How does a binder grip a helical surface that mixes acidic and basic side chains with an exposed tyrosine and small nonpolar residues? Charges need partners to repay the loss of water, while nonpolar patches need a close fit. That is the problem posed by this site on a DUF2630 domain-containing protein from Ancylobacter, and the binder here is a nanobody.

Target sequence: MPKDRTMTDNPNLTDLLSELEAALEDHSYALHTARRPSLTLEDRLAIVRASRETWQRLVVARRALDEAVGVVC

Starting nanobody: DVQLVESGGGLVQPGGSLRLSCAASGRASLLYAMGWFRQAPGKEREFVVAIDRFGRTKDAVSLEGRFTISRDNAKNTVYLQINSLRPEDTAVYYCASRFVPRSGLPYSVEGMDYWGQGTLVTVSS

Co-folded model of the target and the binder:
Amino acid sequence: MPKDRTMTDNPNLTDLLSELEAALEDHSYALHTARRPSLTLEDRLAIVRASRETWQRLVVARRALDEAVGVVC
Amino acid sequence: DVQLVESGGGLVQPGGSLRLSCAASGRASLLYAMGWFRQAPGKEREFVVAIDRFGRTKDAVSLEGRFTISRDNAKNTVYLQINSLRPEDTAVYYCASRFVPRSGLPYSVEGMDYWGQGTLVTVSS
Repeated sequence: MPKDRTMTDNPNLTDLLSELEAALEDHSYALHTARRPSLTLEDRLAIVRASRETWQRLVVARRALDEAVGVVC
Repeated sequence: DVQLVESGGGLVQPGGSLRLSCAASGRASLLYAMGWFRQAPGKEREFVVAIDRFGRTKDAVSLEGRFTISRDNAKNTVYLQINSLRPEDTAVYYCASRFVPRSGLPYSVEGMDYWGQGTLVTVSS
């Protein structure tokens, strides 16, 4: 693969895996919490909205890892 | 809802150490993260350190690791250990908590959901 100026500069794979793990943990927390029966509607909607952000973080983290190892979807 | 009560503030000498506590009550078991901010006279409230539900910590880089957070999950309580105290550490220290994770956002005053009333730490010079 030729050197590609659009790829991230040599990111540490351990850091990319750690970010993916953190994103996964936060997304799982958001989904699990959203299902708890004791939440007010307002709190449930807040955590559901937060789950969109945690999903986006997860997607970005997955893509960054794929790009670093030469797998681009 | 959620109440946060700080304790442990007081007058200390430079070079000393102090441990602050923040007890959360109410629906505290649902909190995603808890942490500490401080406000020195004439300055804006600034982030010090936080810990999330997964035990991940984040501290303000400028504090040189002198501030350590720990959590007792059974008591919904976090502790702030302050070592090598300096006169510039004089401030009101506030406990704060966050209900939801916020992607990519560092801990900020605007991003915290619940606040304690603060406890004063004075470092005499």

The structures and effects described here are all predictions from a model, and none has been checked by experiment. Numbering runs sequentially along each chain, without an antibody numbering scheme. Every mutation is in the binder, and each trial is compared with the parent, the best design up to that point.

## Trial 1: positions 31 and 103

The binder's Leu31, in CDR1, grazes the target's Tyr29, and Ser103, in CDR3, rests against the target's Arg57. Assume p.Leu31Phe/p.Ser103Asn is introduced. Is binding predicted to drop?

No, it is predicted to stay about level, and the parent is kept. Both new residues repeat the old contacts, so the added bulk seems to find nothing more to grip.

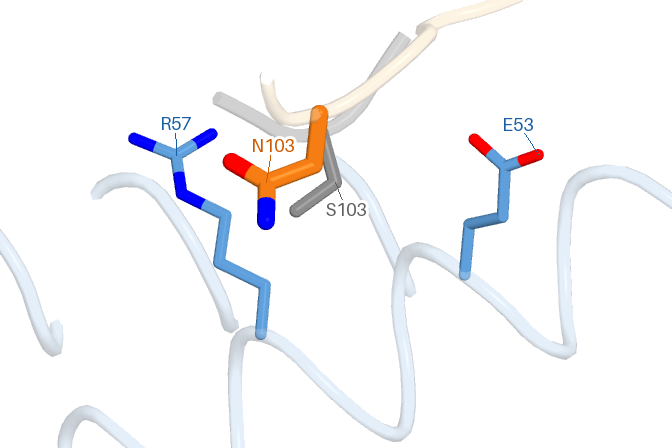
Close-up of p.Ser103Asn with the target's Glu53 and Arg57, showing the old side chain in gray, the new one in orange and target residues in blue. Dashes in these pictures mark polar contacts in a single prediction; the text goes by what most predictions agree on, which may be fewer bonds.

## Trial 2: position 27

Arg27 in CDR1 forms a salt bridge with the target's Asp43. What would you expect from p.Arg27Lys?

Expect stronger binding, probably, and this variant becomes the parent. Lysine keeps the positive charge and the same salt bridge, so the contacts do not explain the gain.

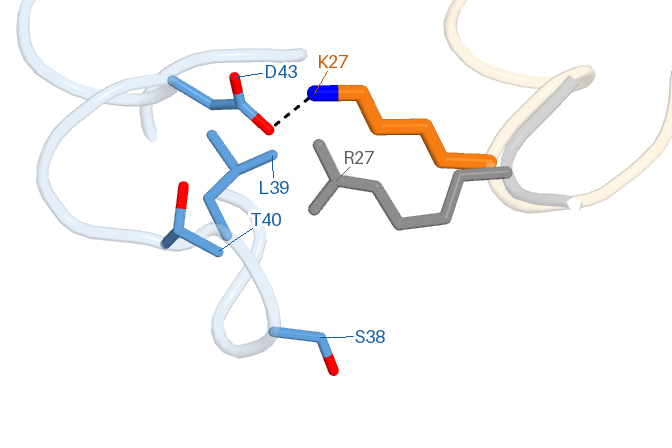
p.Arg27Lys with the target's Ser38, Leu39, Thr40 and Asp43.

## Trial 3: position 100

Val100 in CDR3 sits against the target's Ala46, Ile47 and Ala50. Does p.Val100Glu disrupt association with the target?

Yes, association is predicted to suffer, and the mutation is dropped. Glutamate keeps only the Ala50 contact, and the backbone hydrogen bond from the binder's Phe99 to the target's Tyr29 disappears. This nonpolar patch probably offers a carboxylate nothing in exchange for its water.

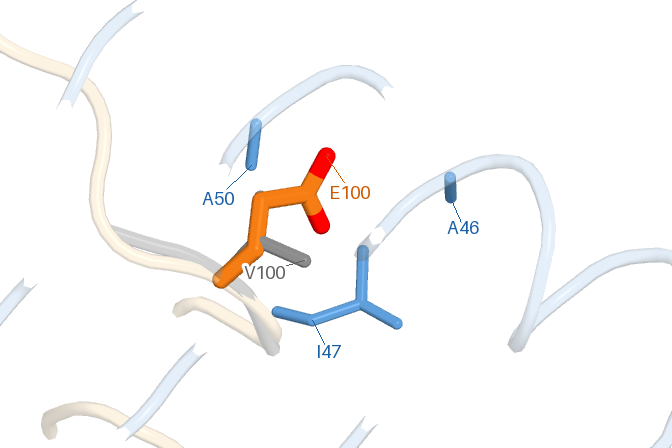
p.Val100Glu with the target's Ala46, Ile47 and Ala50.

## Trial 4: positions 54, 56 and 99

In CDR2, Phe54 lies against the target's Glu25 and Tyr29, while Arg56 touches its Ala22 and forms salt bridges with its Glu25 and Asp26. In CDR3, Phe99 has the backbone hydrogen bond to Tyr29 and touches the target's Asp43. Does p.Phe54His/p.Arg56Phe/p.Phe99His weaken or strengthen association?

It weakens predicted association greatly, so the parent stays. The variant cannot be placed reliably on the target. Losing a positive charge and making two rings more polar could each do harm, but their effects cannot be separated.

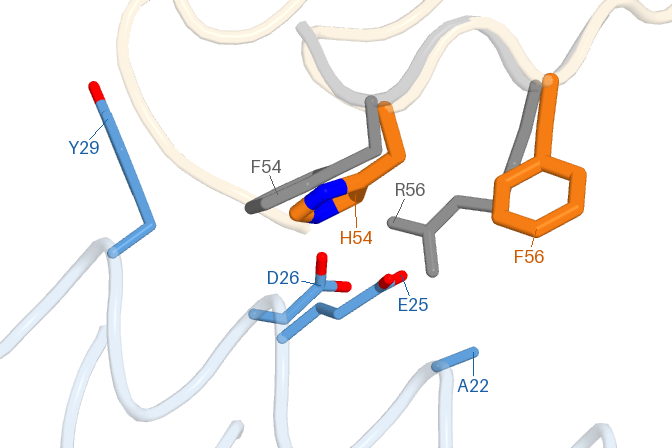
p.Phe54His/p.Arg56Phe, laid onto the parent's pose, with the target's Ala22, Glu25, Asp26 and Tyr29.

## Trial 5: position 101

Pro101 in CDR3 nestles against the target's Asp26, Tyr29 and Thr54. Assume p.Pro101Met is introduced. Is binding predicted to drop?

Yes, it is predicted to drop sharply, and proline is kept. No dependable binding arrangement emerges. Proline's compact ring restricts the backbone, so it may both fit this spot and shape the loop in a way methionine cannot.

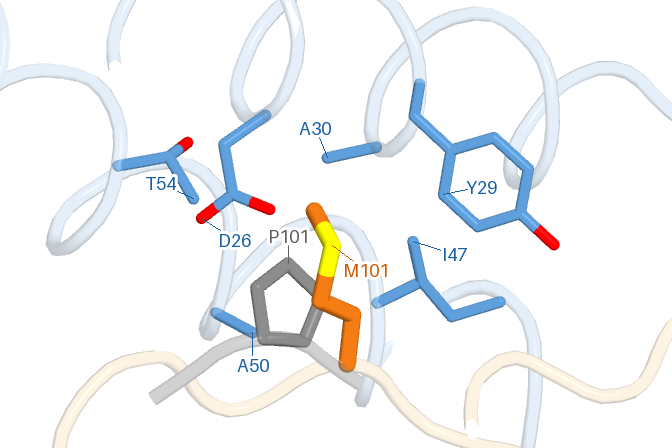
p.Pro101Met with target residues including Asp26, Tyr29 and Thr54.

## Trial 6: positions 31, 100 and 101

Leu31 skims the target's Tyr29, Val100 covers the target's nonpolar patch around Ile47, and Pro101 meets its Asp26, Tyr29 and Thr54. What would you expect from p.Leu31Lys/p.Val100Phe/p.Pro101Val?

Expect much weaker binding, most likely, and the parent stands. The docking is again uncertain. Losing proline could be enough, as the previous trial suggests, though the bulky phenylalanine or the new charge may contribute.

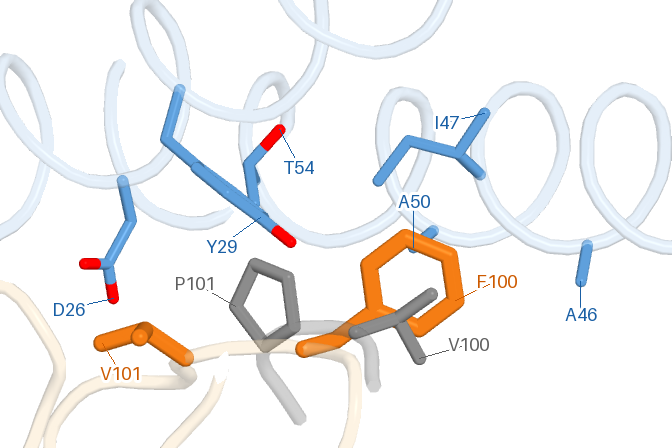
p.Val100Phe/p.Pro101Val, laid onto the parent's pose, with target residues including Tyr29, Ile47, Ala50 and Thr54.

## Trial 7: positions 29, 102 and 105

The binder's Ser29 in CDR1 and Leu105 in CDR3 have no lasting target contact, while its Arg102 forms a salt bridge with the target's Glu53. Does p.Ser29Glu/p.Arg102Gln/p.Leu105Arg disrupt association?

No, association is predicted to improve, and all three mutations pass into the new parent. Gln102 lets go of Glu53, Arg105 takes over the salt bridge, and Glu29 brushes the target's Arg36, although Phe99 loses its backbone hydrogen bond. An acid near Arg36 plausibly helps, but no mutation can be credited alone.

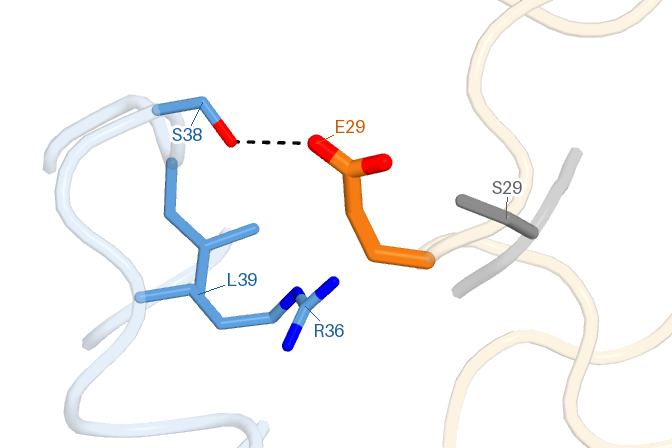
p.Ser29Glu with the target's Arg36, Ser38 and Leu39.

## Trial 8: positions 27 and 29

In this parent, Lys27 has no persistent target contact, and Glu29 lightly touches the target's Arg36. Does p.Lys27Arg/p.Glu29Ser, which restores both starting residues, weaken or strengthen association?

It weakens it in the prediction, so Lys27 and Glu29 remain. Arg27 regains the salt bridge to the target's Asp43 and the binder's Leu30 meets the target's Leu39, but Ser29 loses touch with Arg36. An added salt bridge is evidently no guarantee of improvement, though either reversal could cause the decline.

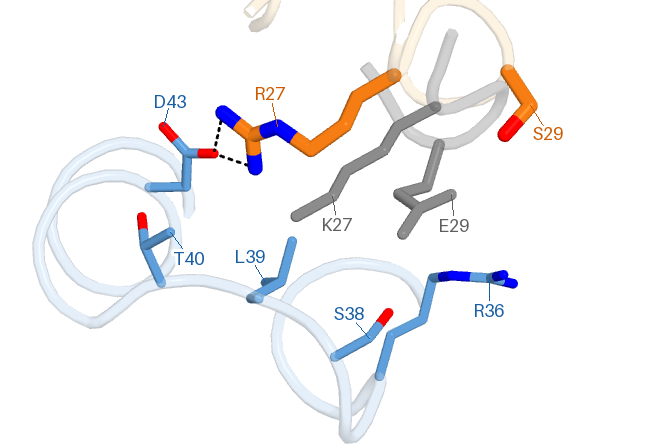
p.Lys27Arg/p.Glu29Ser with target residues including Arg36, Leu39 and Asp43.

## Trial 9: positions 31 and 105

Leu31 still grazes the target's Tyr29, and Arg105 pairs with the target's Glu53. Assume p.Leu31Val/p.Arg105Gly is introduced. Is binding predicted to drop?

No, it is predicted to rise, and this becomes the parent. Val31 keeps the faint contact, while Gly105 gives up the salt bridge. Phe99 recovers its backbone hydrogen bond to Tyr29, and Ser103 moves from the target's Glu53 to its Arg57. Glycine may let CDR3 settle better, but valine could share the credit.

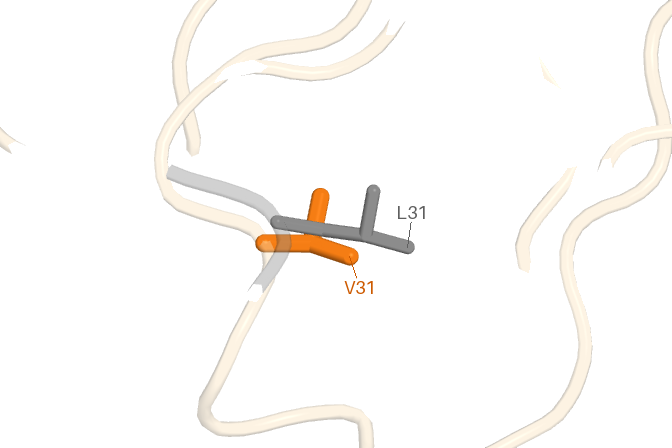
p.Leu31Val, with no target residue close enough to be drawn.

## Trial 10: leucine at position 54

The binder's Phe54 lies against the target's Glu25 and Tyr29. What would you expect from p.Phe54Leu?

Expect far weaker binding, probably, so phenylalanine stays. Leucine touches the target's Ala22 and Glu25 but leaves Tyr29, and the binder's Arg56 loses its salt bridge to Glu25. The flat ring seems to supply a fit that nonpolar character alone does not.

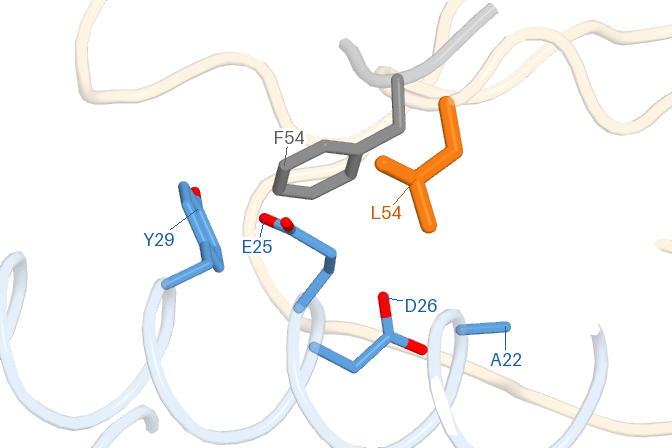
p.Phe54Leu with the target's Ala22, Glu25, Asp26 and Tyr29.

## Trial 11: valine at position 54

The parent's Phe54 still spans the target's Glu25 and Tyr29. Does p.Phe54Val disrupt association?

Yes, the predicted disruption is severe, and the parent is unchanged. Valine only just reaches Glu25 and misses Tyr29. Both aliphatic replacements lose the tyrosine, which suggests that the contact between the rings matters.

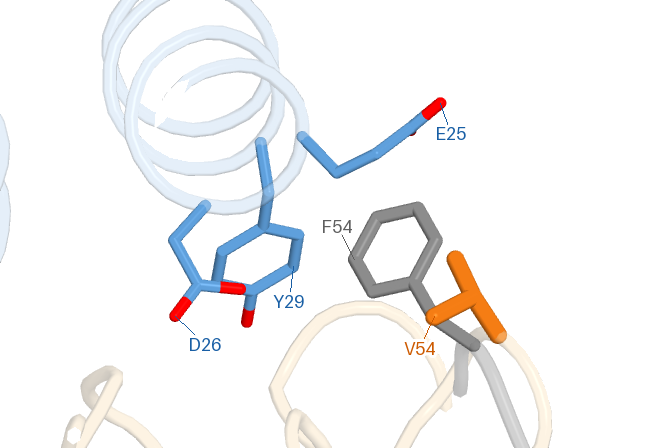
p.Phe54Val with the target's Glu25, Asp26 and Tyr29.

## Trial 12: positions 30 and 56

Leu30 in CDR1 lightly touches the target's Tyr29, Leu39 and Asp43. Arg56 lies against the target's Ala22, hydrogen-bonds to its backbone and pairs with Glu25 and Asp26, despite the like charge of the target's Arg57 nearby. Does p.Leu30Met/p.Arg56Lys weaken or strengthen association?

It is predicted to weaken it greatly, and neither mutation is kept. The binder shifts, with Met30 against the target's Asp43 and Ile47 and Lys56 holding nothing steadily. New polar contacts appear, including a salt bridge from the binder's Arg98 to the target's Glu53, but its Tyr32 loses Asp26 and its Phe54 loses Glu25. Lysine may be unable to mimic arginine's broad hydrogen-bonding group, though methionine could also drive the shift.

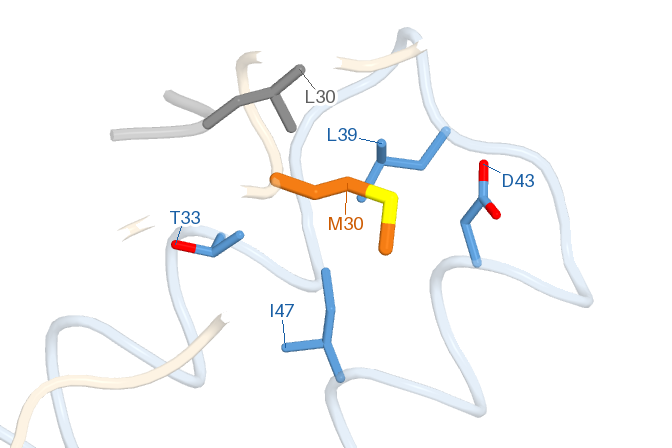
p.Leu30Met with the target's Thr33, Leu39, Asp43 and Ile47.

## Trial 13: positions 31, 53 and 56

The binder's Val31 grazes the target's Tyr29, Arg53 in CDR2 leans on that same tyrosine, and Arg56 engages the target's Ala22, Glu25 and Asp26. Assume p.Val31Met/p.Arg53Ala/p.Arg56Thr is introduced. Is binding predicted to drop?

Yes, a steep drop is predicted, and the parent stays. Met31 and Ala53 preserve the old contacts, but Thr56 has no stable partner, and the binder's Asp52 ends up near the like-charged Asp26. Its Glu29 also loses the target's Arg36, and Phe99 its backbone hydrogen bond. Removing two arginines beside an acidic patch is a likely cause, though neither is tested alone.

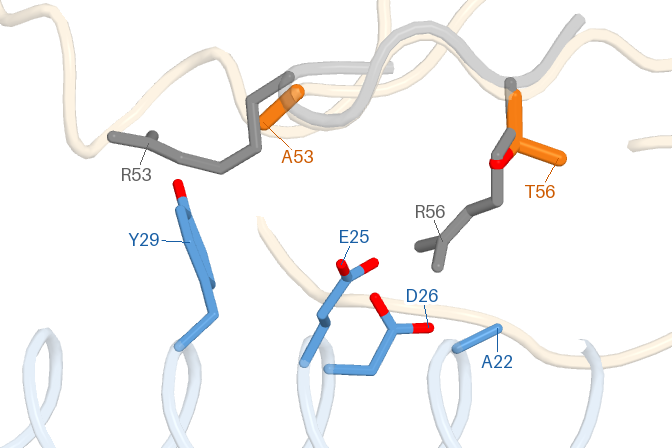
p.Arg53Ala/p.Arg56Thr with the target's Ala22, Glu25, Asp26 and Tyr29.

## Trial 14: positions 29, 99 and 100

The binder's Glu29 now touches the target's Arg36 and hydrogen-bonds to its Ser38. The backbones of Glu29 and Phe99 hydrogen-bond to the target's Tyr29. Phe99 also covers the target's Thr33, Leu39, Asp43 and Ile47, and Val100 its Ala46, Ile47 and Ala50. What would you expect from p.Glu29Gln/p.Phe99Leu/p.Val100Lys?

Expect much weaker binding, in all likelihood, so none is adopted. The model finds no convincing placement. A charge at position 100 may again be unwelcome on the nonpolar patch, but the other mutations also remove potentially useful chemistry.

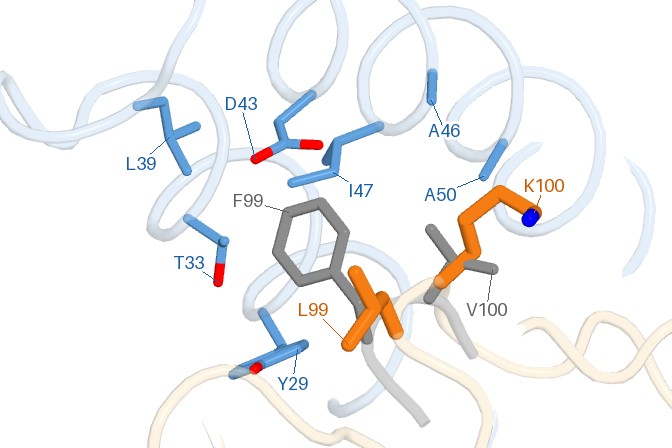
p.Phe99Leu/p.Val100Lys with target residues including Tyr29, Leu39, Ile47 and Ala50.

## Trial 15: tyrosine at position 99

Phe99 lies among the target's Thr33, Leu39, Asp43 and Ile47, with its backbone bonded to Tyr29. Does p.Phe99Tyr disrupt association?

Yes, predicted association weakens, and Phe99 is retained. Tyrosine keeps most contacts and adds a hydrogen bond to the backbone of Asp43, but loses Leu39. The new bond may not repay the cost of burying a hydroxyl and adjusting the fit.

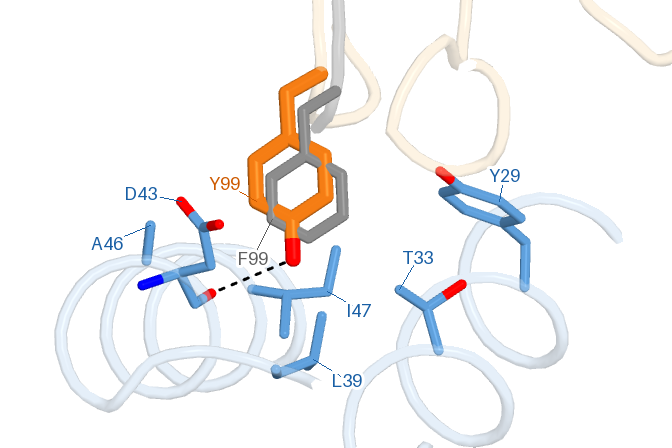
p.Phe99Tyr with target residues including Thr33, Leu39, Asp43 and Ile47.

## Trial 16: position 103

Ser103 rests against the target's Arg57. Does p.Ser103Ala weaken or strengthen association?

It does neither appreciably in the prediction, and the parent is kept. Alanine makes the same contact, as asparagine did earlier, so the serine hydroxyl appears dispensable.

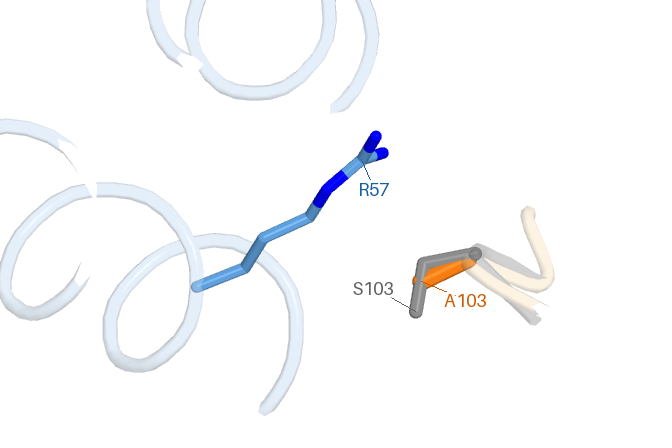
p.Ser103Ala with the target's Arg57.

## Trial 17: serine at position 99

The parent's Phe99 links the target's Tyr29 to the surface around its Leu39 and Ile47. Assume p.Phe99Ser is introduced. Is binding predicted to drop?

Yes, it is predicted to fall, and the mutation is set aside. Serine retains only a glancing contact with Tyr29, while the binder's Leu30 settles against the target's Asp43. Such a small side chain presumably leaves the ring's space unfilled.

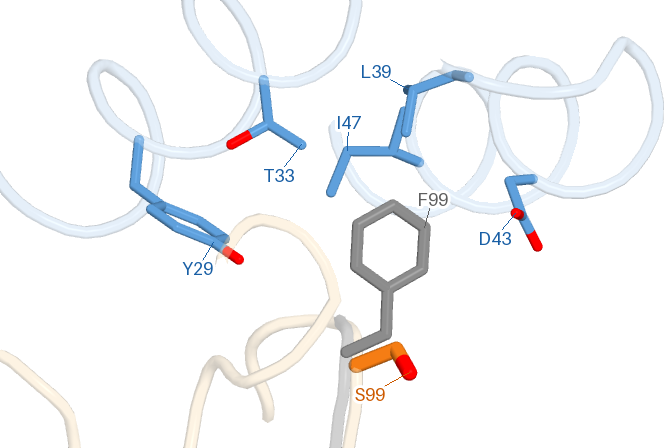
p.Phe99Ser with the target's Tyr29, Thr33, Leu39, Asp43 and Ile47.

## Trial 18: positions 32, 99 and 100

Tyr32 in CDR1 hydrogen-bonds to the target's Asp26 and lies against both it and Tyr29. Phe99 and Val100 cover the target's surface from Thr33 and Leu39 across to Ala50. What would you expect from p.Tyr32Lys/p.Phe99Val/p.Val100Ser?

Expect far weaker binding, probably, and the parent holds. No trustworthy complex emerges. Together the mutations strip away two rings and a nonpolar contact, which likely leaves too little to seat the binder, though their shares are unknown.

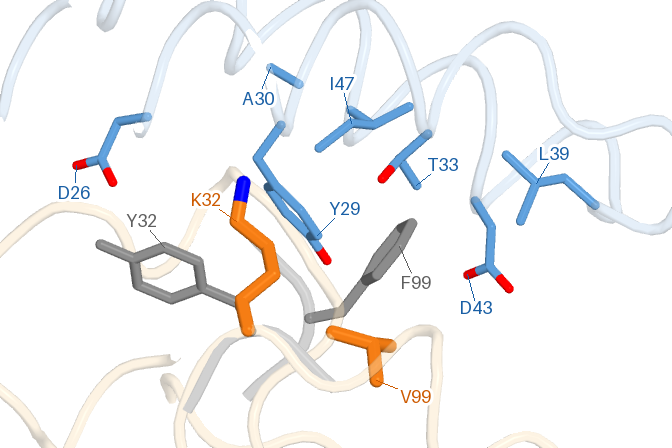
p.Tyr32Lys/p.Phe99Val, laid onto the parent's pose, with target residues including Asp26, Tyr29, Leu39 and Ile47.

## What this target wants from a binder

The best design overall comes from trial 9 and differs from the start by p.Arg27Lys/p.Ser29Glu/p.Leu31Val/p.Arg102Gln/p.Leu105Gly. It is predicted to bind far better than the starting nanobody, and its interface is modelled with confidence.

Final nanobody: DVQLVESGGGLVQPGGSLRLSCAASGKAELVYAMGWFRQAPGKEREFVVAIDRFGRTKDAVSLEGRFTISRDNAKNTVYLQINSLRPEDTAVYYCASRFVPQSGGPYSVEGMDYWGQGTLVTVSS

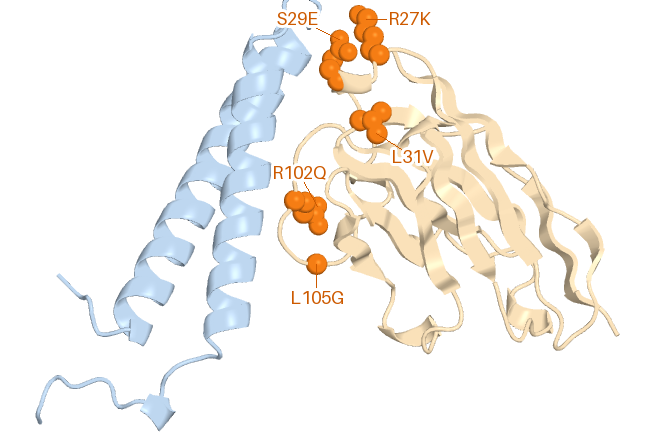
The whole final complex, with the target in pale blue, the binder in pale orange and the side chains that differ from the start as orange spheres.

The predictions favor surrounding the target's Tyr29 with the binder's Tyr32, Arg53, Phe54 and Pro101, with backbone hydrogen bonds from positions 29 and 99. Single mutations support a phenylalanine ring at 54, an unhydroxylated ring at 99, a nonpolar residue such as valine at 100 and proline at 101. Arginine at 56, facing the target's Glu25 and Asp26, and glutamate at 29, beside its Arg36 and Ser38, also appear favored, though that evidence comes from combined mutations, as it does for Tyr32 and Arg53.

The binder's positions 31 and 103 look more tolerant, and lysine is preferred to arginine at 27 for reasons the contacts do not reveal. The predictions argue against charges on the target's Ala46, Ile47 and Ala50 patch, against shrinking either phenylalanine, and against adding salt bridges or hydrogen bonds at the expense of the central fit.